Target, dynein axonemal assembly factor 10 (dnaaf10) from Dictyostelium discoideum: MSALGESNNKQNGKEILHNYVTKKLTSQPYSCQWIPTSCSVVTVGKKTSGGISKGDIKIHQLEFDDTSGDPKLNLVYENEFTNPFRCLSFFKQANQLQQQDNRKFITGDFNGQISEWDSDICDIPIWGVKGAHQGSISAIDAYADNLVVCGGKDGTIKVYDTRIKPNSANDNNGNNSSPISTFEQTNKSNCWSICTNDNNIIAGFENGDLNIYNLKTNSIQSTTKLNGGICSIDSNDRSNILNQFLITTNKSFISIASFNNNNNNNIEFKDYDINKEPNQTIWSGIYSPWNKKDNENIFTIAQGDGSVSMYRDDCKLIDKVLVSDLPILSLDYSKDRKGLLCCISLKKQLSILISPC

Starting binder, a 123-residue nanobody: EVQLVESGGGLVQAGGSLRLFCAASSFTFSSWSMAWLRQAPGKRREWVALISEGGDTDYADSVKDRFTISRDNAKNTVSLQMNSLKPEDTAIYFCATREQDVSPSSQYIFDFWGQGTQVTVSS

Here is the predicted structure of the unmutated complex.
């Protein structure tokens, strides 16, 4: 099945960025990602009823009506859990387009717990750590088969290996797996964003700090301060996340960081104003895994005005679509169907977008 | 279940004052953050003021030092005192609430909203 092929949307010979299908949800999603090797999307979030909040996990499958060919999002799984979920991450791979059988994902919740799930059977987590953070987990990123990095309100960054099972025999009624690394800050600024692989962690904070950690030396490698809270971080190359990375902020700008190839391998930051209105939040930004050339790294951002915009890495606008009248909080590219994105809004909507690349 | 009802809006001359009230019907009111937002004609909804469950306050730059948010947990009410009003303060004012902050921008993420009350400032 191919949404692009079935849509046949080639007016004037060009595909345009557009909203393909939107479904209203019964809960507020906060994060969404495509399930690898599928046309299904996981959303995690919060359902509030009678002043009581619970977490939920939903899985929707993109399907097509047999008669009209129109797309629809079919809810194929849903369950509720005690703690509301804030974030989720599937395990990223060095080659993001290589097909993989690993369909597990990690959640971070508002109570400081991380959990691992099998997307085929989401009734019970298969691994987890209670009290990984004091307070909410705002950022989580997973790499390869086992590496999990999380950060949150307590300002710490913690690294876990899911191959290390919780030691219930050594547990005195609350102890779980210990992190393999912990990084602390003196100012305890909330960690809003993480991008990791097996060599480095890039972490972004509410106060505008951007820290790069070296996992081999278990130490901080560099620090930079931007003029805005760091909402999201993504890299164009998961095998080398410092090659080029995109930083979105809550002050109406983004920053693109890249190596200076001329000498000394310094990282240069170039800031681009996205919105003339001050203090606008750019909630998420991600690179297309379908990049063809180094000079044409393409990324997409989700903004507080409800729009989704695609750019080249010199920040030249490719296309823009208004998806909602409330903020878009999370988006993800399919790694299995070129041109498909999913996104979720504060209006309790899951949308599938079709893009030119 | 949770209902928010705004009152106190109306017409006032520039330089004048108004006090808005928001009545909440929730048994957990004291555990929730409360906020005021506003939407002027032809503009996007903007954040005005927030008061946390612990009483900490925050204000948009455009209203700082002119507006004061306060809460009365015994009466389940939040209020917005608006002084030195300007024509650009003309908007529909909404009361909103949430149980938990959702970073990176908690100013716009709320679980429940009121229907709004109109404030009009004549020049």
């Amino acid at each position: 099945m191919s949404a692009l092929g079935e849509s046949n949307n080639k007016q004037n010979g060009k595909e345009i960025l557009h909203n393909y299908v939107t479904k209203k949800l019964t809960s507020q999603p906060y994060s969404c990602q495509w399930i690898p090797t599928s046309c299904s999307v996981v959303t995690v979030g919060k359902k509030t009823s009678g002043g009581i909040s619970k977490g939920d996990i939903k899985i929707h499958q993109l399907e097509f009506d047999d008669t009209s060919g129109d797309p629809k999002l079919n809810l194929v799984y849903e369950n509720e859990f005690t703690n509301p979920f804030r974030c989720l991450s599937f395990f990223k791979q060095a080659n993001q387009l290589q097909q993989q059988d690993n369909r597990k994902f990690i959640t971070g919740d508002f109570n400081g717990q991380i959990s691992e799930w099998d997307s085929d059977i989401c009734d019970i987590p298969i691994w987890g750590v209670k009290g990984a953070h004091q307070g909410s987990i705002s950022a989580i990123d997973a790499y390869a088969d086992n590496l999990v990095v999380c950060g949150g309100k307590d300002g710490t960054i913690k690294v876990y290996d899911t191959r290390i099972k919780p030691n219930s025999a050594n547990d005195n009624n609350g102890n779980n797996s210990s992190p393999i690394s912990t990084f602390e800050q003196t100012n305890k600024s909330n960690c809003w964003s993480i991008c990791t692989n097996d060599n480095n962690i890039i972490a972004g904070f509410e106060n505008g700090d951007l820290n790069i950690y070296n996992l081999k030396t278990n130490s901080i490698q560099s620090t930079t301060k931007l003029n805005g809270g760091i909402c999201s971080i993504d890299s164009n190359d998961r095998s080398n996340i410092l090659n080029q990375f995109l930083i979105t902020t809550n002050k109406s700008f983004i920053s693109i960081a890249s190596f200076n190839n001329n000498n000394n391998n310094n990282i240069e930051f170039k800031d681009y104003d996205i919105n003339k209105e001050p203090n606008q939040t750019i909630w998420s930004g991600i690179y297309s895994p379908w990049n063809k050339k180094d000079n044409e790294n393409i990324f997409t951002i989700a903004q507080g005005d409800g729009s989704v915009s695609m750019y080249r890495d010199d920040c030249k606008l490719i296309d823009k679509v208004l998806v909602s009248d409330l903020p878009i909080l999370s988006l993800d590219y399919s790694k299995d169907r070129k041109g498909l994105l999913c996104c979720i809004s504060l209006k309790k909507q899951l949308s599938i977008l079709i893009s030119p690349c | 279940e949770v209902q928010l009802v705004e009152s106190g809006g109306g017409l006032v001359q520039a330089g004048g004052s108004l006090r808005l009230f928001c009545a909440a019907s929730s048994f957990t009111f004291s555990s929730w953050s409360m906020a005021w937002l506003r939407q002027a004609p032809g503009k996007r909804r903007e954040w005005v003021a927030l008061i946390s469950e612990g009483g900490d306050t925050d204000y948009a730059d455009s209203v700082k030092d002119r507006f004061t948010i306060s809460r009365d947990n015994a009466k389940n009410t939040v209020s917005l005192q608006m002084n030195s009003l300007k024509p650009e303060d003309t908007a529909i004012y909404f009361c909103a609430t949430r149980e938990q902050d959702v970073s990176p921008s908690s100013q716009y993420i709320f679980d429940f909203w009121g229907q709004g009350t109109q404030v009009t400032v004549s020049s």

The site on the target spans strands and loops. It offers aromatic side chains (Tyr30, Phe110, Trp192, Trp283), positive charges (Lys46, Arg86), polar groups (Thr48, Ser53, Ser138, Asn279, Thr281) and a loop containing Gly50 and Gly51. Numbering is sequential along each chain and follows no antibody scheme.

All structures and effects on binding here are a computational model's plausible guesses, not measurements. Each mutant is compared with the parent sequence, the best design up to that point. The first parent is the starting binder, which has no reliable modelled position on the target.

## Mutant 1: S103Y and D111E

What happens when the binder's CDR3 loop gains an aromatic ring through S103Y and a longer acidic side chain through D111E?

Prediction: Affinity is expected to stay about the same. Neither version settles convincingly on the target, so there are no contacts to compare, and the parent sequence stays.

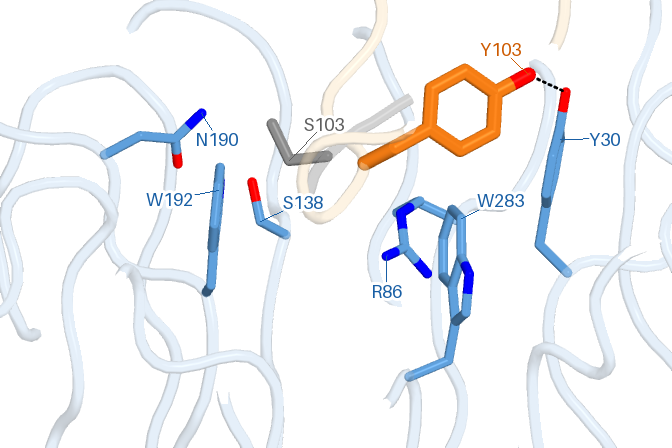
S103Y, with the old side chain in gray, the new one in orange, and target residues including Arg86, Ser138 and Trp192 in blue. Each close-up shows one of several predicted models, with close polar atoms joined by dashes; only those that persist from model to model count as bonds in the text.

## Mutant 2: D101Y

How does the binder respond to D101Y, which trades a CDR3 negative charge for a tyrosine?

Prediction: Predicted binding is weaker, and the mutation is dropped. The complex is uncertain both before and after, leaving the cause unexplained.

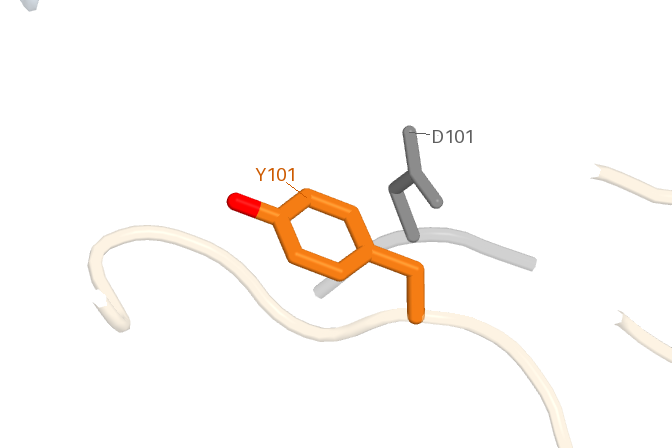
D101Y, with no target residue near enough to be drawn.

## Mutant 3: S105N and D111Q

What follows from placing neutral amides in CDR3 with S105N and D111Q?

Prediction: The pair is expected to reduce affinity and is not kept. It replaces a small hydroxyl side chain and removes a charge, but without a dependable structure neither mutation can be singled out.

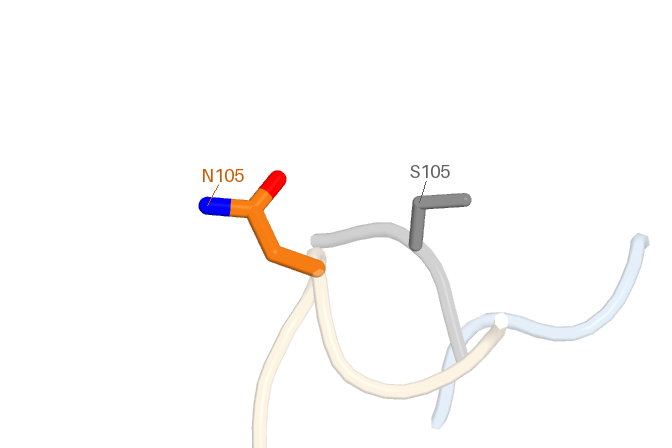
S105N, with the old binder laid onto the new pose and no target residue within drawing range.

## Mutant 4: S105D and F112Y

What if CDR3 acquires a carboxylate through S105D and a ring hydroxyl through F112Y?

Prediction: Predicted affinity rises, and both mutations enter the parent sequence. The binder now takes a well-defined position. Its Asp105 hydrogen-bonds to target Thr281 and rests against Thr281 and Trp283, while its Tyr112 lies against target Thr48. These contacts may secure CDR3 at separate parts of the site, although the contribution of each mutation is unknown.

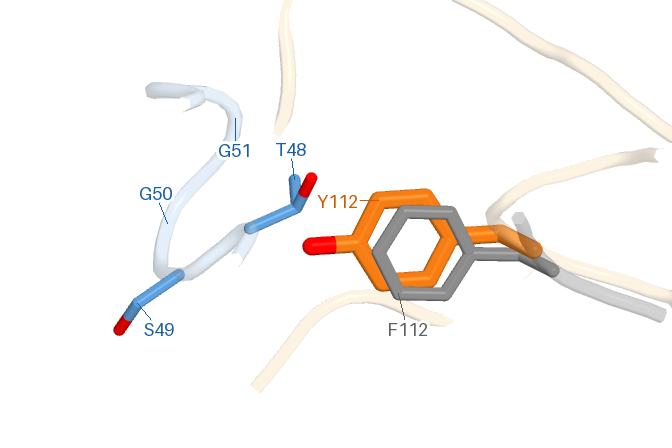
F112Y beside target Thr48, Ser49, Gly50 and Gly51.

## Mutant 5: E99H

What does E99H do by exchanging a CDR3 acid for an imidazole ring?

Prediction: This mutant is expected to be a weaker binder and is set aside. Binder Glu99 hydrogen-bonds to target Ser53, whereas with histidine the complex becomes uncertain. Target Lys46 is nearby, so a negative side chain probably suits this spot better than a mostly neutral ring.

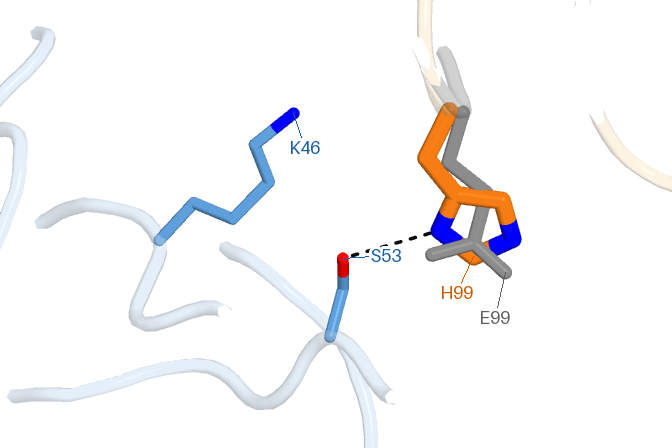
E99H with target Lys46 and Ser53.

## Mutant 6: Q100E

Q100E keeps the shape of a CDR3 side chain while adding a negative charge. What is the effect?

Prediction: Predicted affinity falls sharply, so the binder keeps Gln100. This glutamine sits against target Phe110, and the mutant cannot be placed reliably. A carboxylate is harder to strip of water than an amide, which may make it a poor neighbor for the ring.

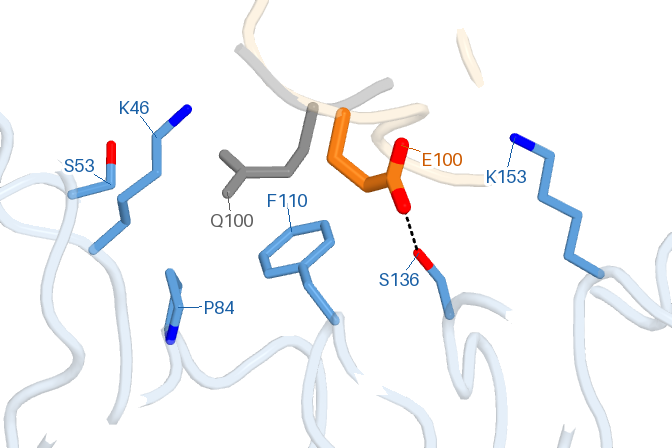
Q100E among target residues including Lys46, Phe110 and Lys153.

## Mutant 7: Y112W

How does a larger aromatic side chain fare at the end of CDR3, with Y112W?

Prediction: Predicted binding is far weaker, and the parent sequence is unchanged. Binder Tyr112 leans on target Thr48, but tryptophan leaves no clear binding arrangement. The bulkier indole, which also lacks tyrosine's hydroxyl, may fit poorly beside the target's glycine loop.

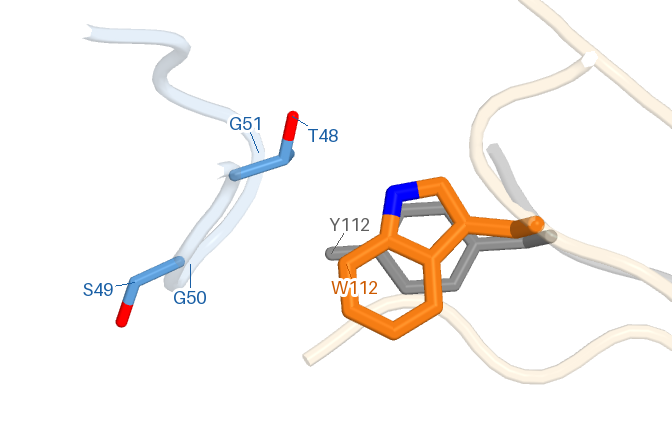
Y112W next to the target stretch from Thr48 to Gly51.

## Mutant 8: W32M and Y112F

What comes of combining W32M, a flexible replacement for a CDR1 ring, with Y112F, which removes a CDR3 hydroxyl?

Prediction: Together they are expected to reduce affinity greatly, and neither is retained. In the parent sequence, Trp32 only grazes target Gly51 and Tyr112 contacts target Thr48. The mutant's placement is doubtful, and either mutation or both could be responsible.

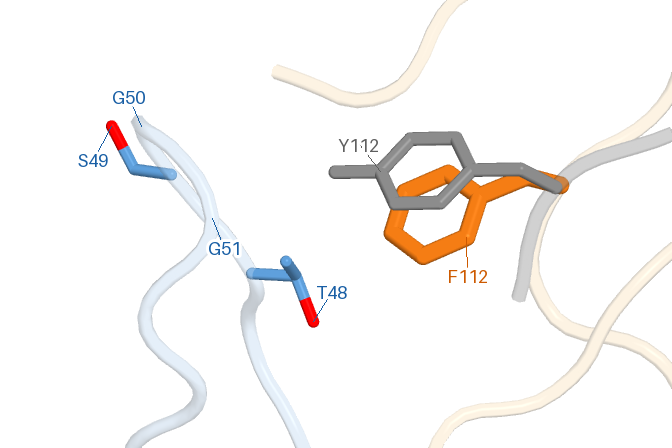
Y112F alongside target Thr48, Ser49, Gly50 and Gly51.

## Mutant 9: V102A

What happens when V102A trims a branched CDR3 side chain to a methyl group?

Prediction: Predicted affinity decreases steeply, so valine stays. Binder Val102 nestles against target Tyr30, Arg86 and Phe110, while the alanine version has no trustworthy fit. Alanine is probably too small to fill the space among these large side chains.

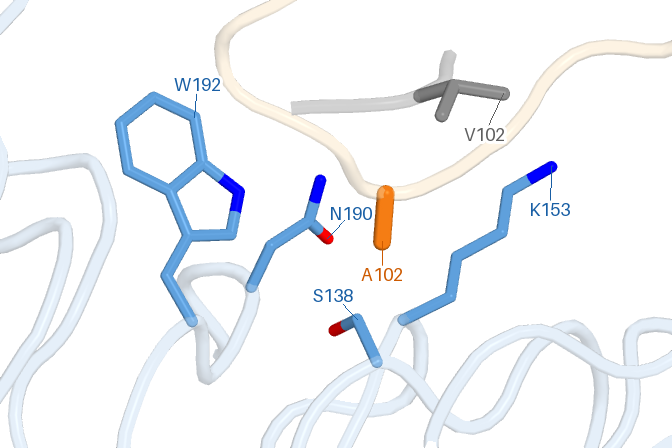
V102A, with the old binder laid onto the new pose, near target Ser138, Lys153, Asn190 and Trp192.

## Mutant 10: E99D

E99D shortens a CDR3 acid by one methylene group. How does that play out?

Prediction: The mutation is expected to enhance affinity greatly and joins the parent sequence. Binder Asp99 preserves glutamate's hydrogen bond to target Ser53 and adds a salt bridge with target Lys46. Since the charge is unchanged, the gain likely comes from a shorter, less flexible side chain holding the carboxylate where it meets both partners.

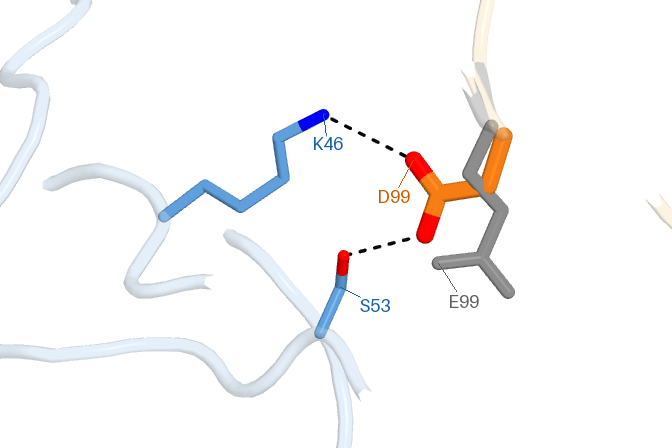
E99D with target Lys46 and Ser53.

## Mutant 11: Q107R

What is the result of Q107R, which puts a long, positive side chain in CDR3?

Prediction: Predicted binding is stronger, and Q107R is carried forward. Binder Gln107 makes no lasting contact with the target, whereas Arg107 hydrogen-bonds to the backbone of target Asn279. Arginine's length and hydrogen-bond donors plausibly let it engage a loop that glutamine misses.

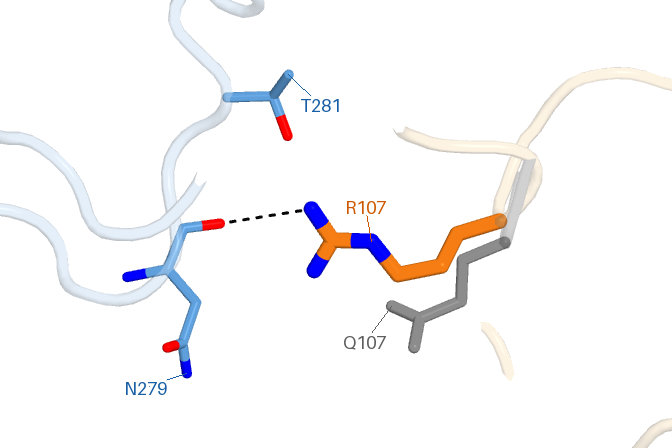
Q107R near target Asn279 and Thr281.

## Mutant 12: Y112N

What if Y112N swaps the CDR3 tyrosine for a small polar amide?

Prediction: Predicted affinity decreases, so tyrosine remains. In the current parent sequence, Tyr112 lies against target Thr48 and Gly51 and hydrogen-bonds to the backbone of Gly50 and Gly51. Asn112 makes no persistent contact, presumably because it is too short, and binder Glu1 also loses its hydrogen bond to target Gly50. New contacts from binder Arg44 to target Gly304 and Asp305, and from binder Ile109 to target Tyr30, apparently do not compensate.

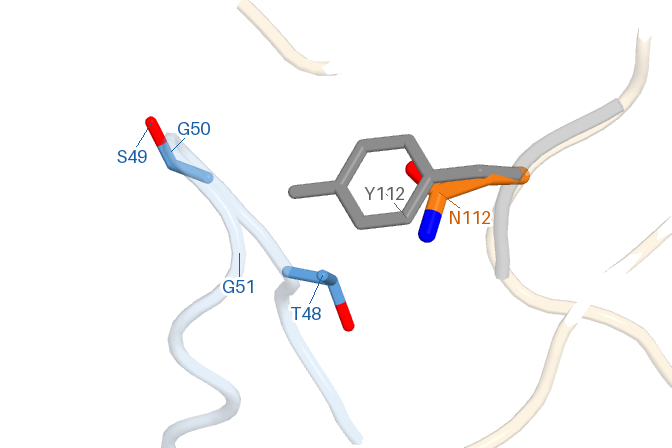
Y112N beside the target segment from Thr48 to Gly51.

## Mutant 13: P104W

How does P104W, replacing a compact CDR3 proline with a broad aromatic ring, affect the design?

Prediction: The mutant is expected to be a much weaker binder and is discarded. Binder Pro104 tucks against target Trp192, Cys231 and Trp283, and with tryptophan the model finds no convincing complex. The indole may crowd this space, and losing proline's backbone rigidity may also unsettle the loop.

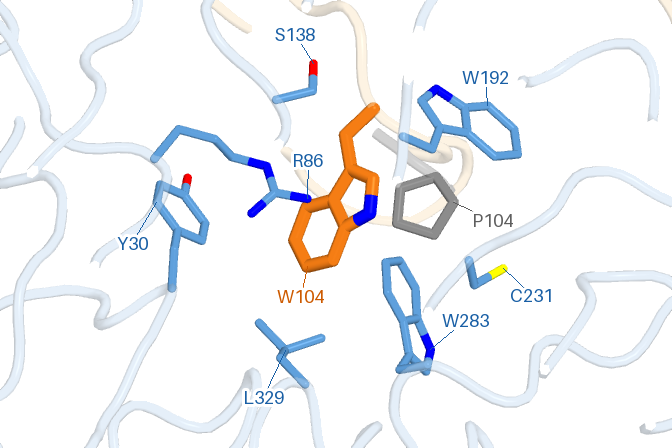
P104W among target residues including Trp192, Cys231 and Trp283.

## Mutant 14: S103H

What changes when S103H puts an imidazole in place of a CDR3 hydroxyl?

Prediction: Predicted affinity is essentially unchanged, and the parent sequence keeps Ser103. Both binder residues contact target Trp192 and hydrogen-bond through their backbone to target Arg86. Histidine trades serine's hydrogen bond to target Ser138 for one to Asn190, which may be an even exchange. Binder Arg44 also gains a hydrogen bond to the backbone of target Asp325, without evident net benefit.

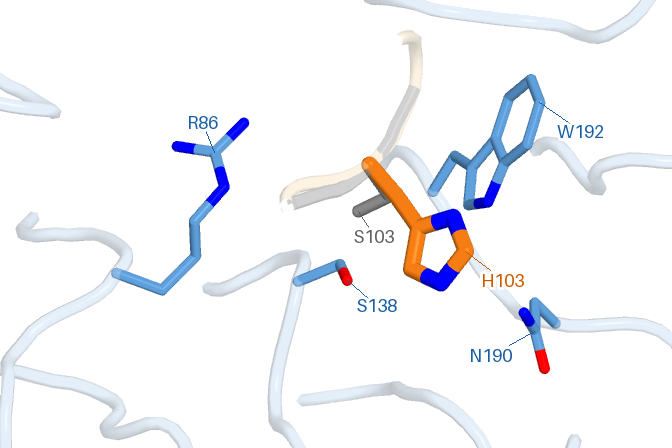
S103H with target Arg86, Ser138, Asn190 and Trp192.

## What the predictions favor

The best design carries E99D, S105D, Q107R and F112Y, and its predicted binding is far stronger than that of the starting binder.

Final sequence: EVQLVESGGGLVQAGGSLRLFCAASSFTFSSWSMAWLRQAPGKRREWVALISEGGDTDYADSVKDRFTISRDNAKNTVSLQMNSLKPEDTAIYFCATRDQDVSPDSRYIFDYWGQGTQVTVSS

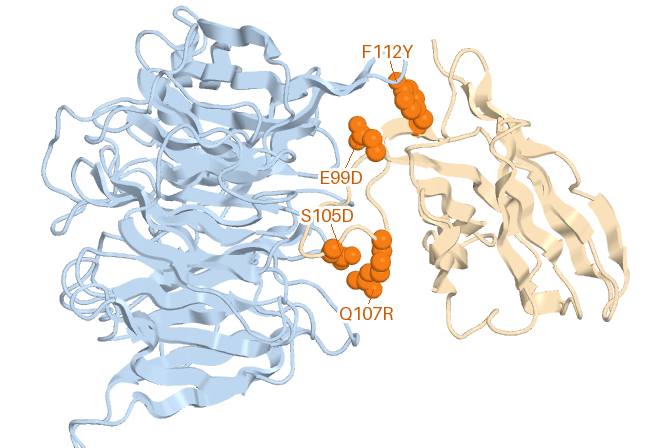
The whole final complex, with the target in pale blue, the binder in pale orange and side chains that differ from the start as orange spheres.

CDR3 carries most of the modelled interface. At its center, the predictions favor compact nonpolar side chains: binder Val102 against target Tyr30, Arg86 and Phe110, and binder Pro104 against target Trp192, Cys231 and Trp283. The binder's neutral Gln100 meets target Phe110, and its Ile109, never varied, meets target Trp283 and Leu346. Binder position 103 accepts serine or histidine.

Around this center, they favor polar groups of suitable reach: binder Asp99 for target Lys46 and Ser53, Arg107 for the target's Asn279 backbone, and Tyr112 for target Thr48 and the glycine loop. Binder Asp105 bonds to target Thr281, and binder Asp111 to target Lys46 and Thr48, though neither position is varied alone. Outside CDR3, binder Glu1, Phe27 and Trp32 also touch the glycine loop.

The predictions argue against tryptophan at binder positions 104 or 112, shrinking the side chains at 102 or 112, adding a negative charge at 100, and replacing the acid at 99 with histidine.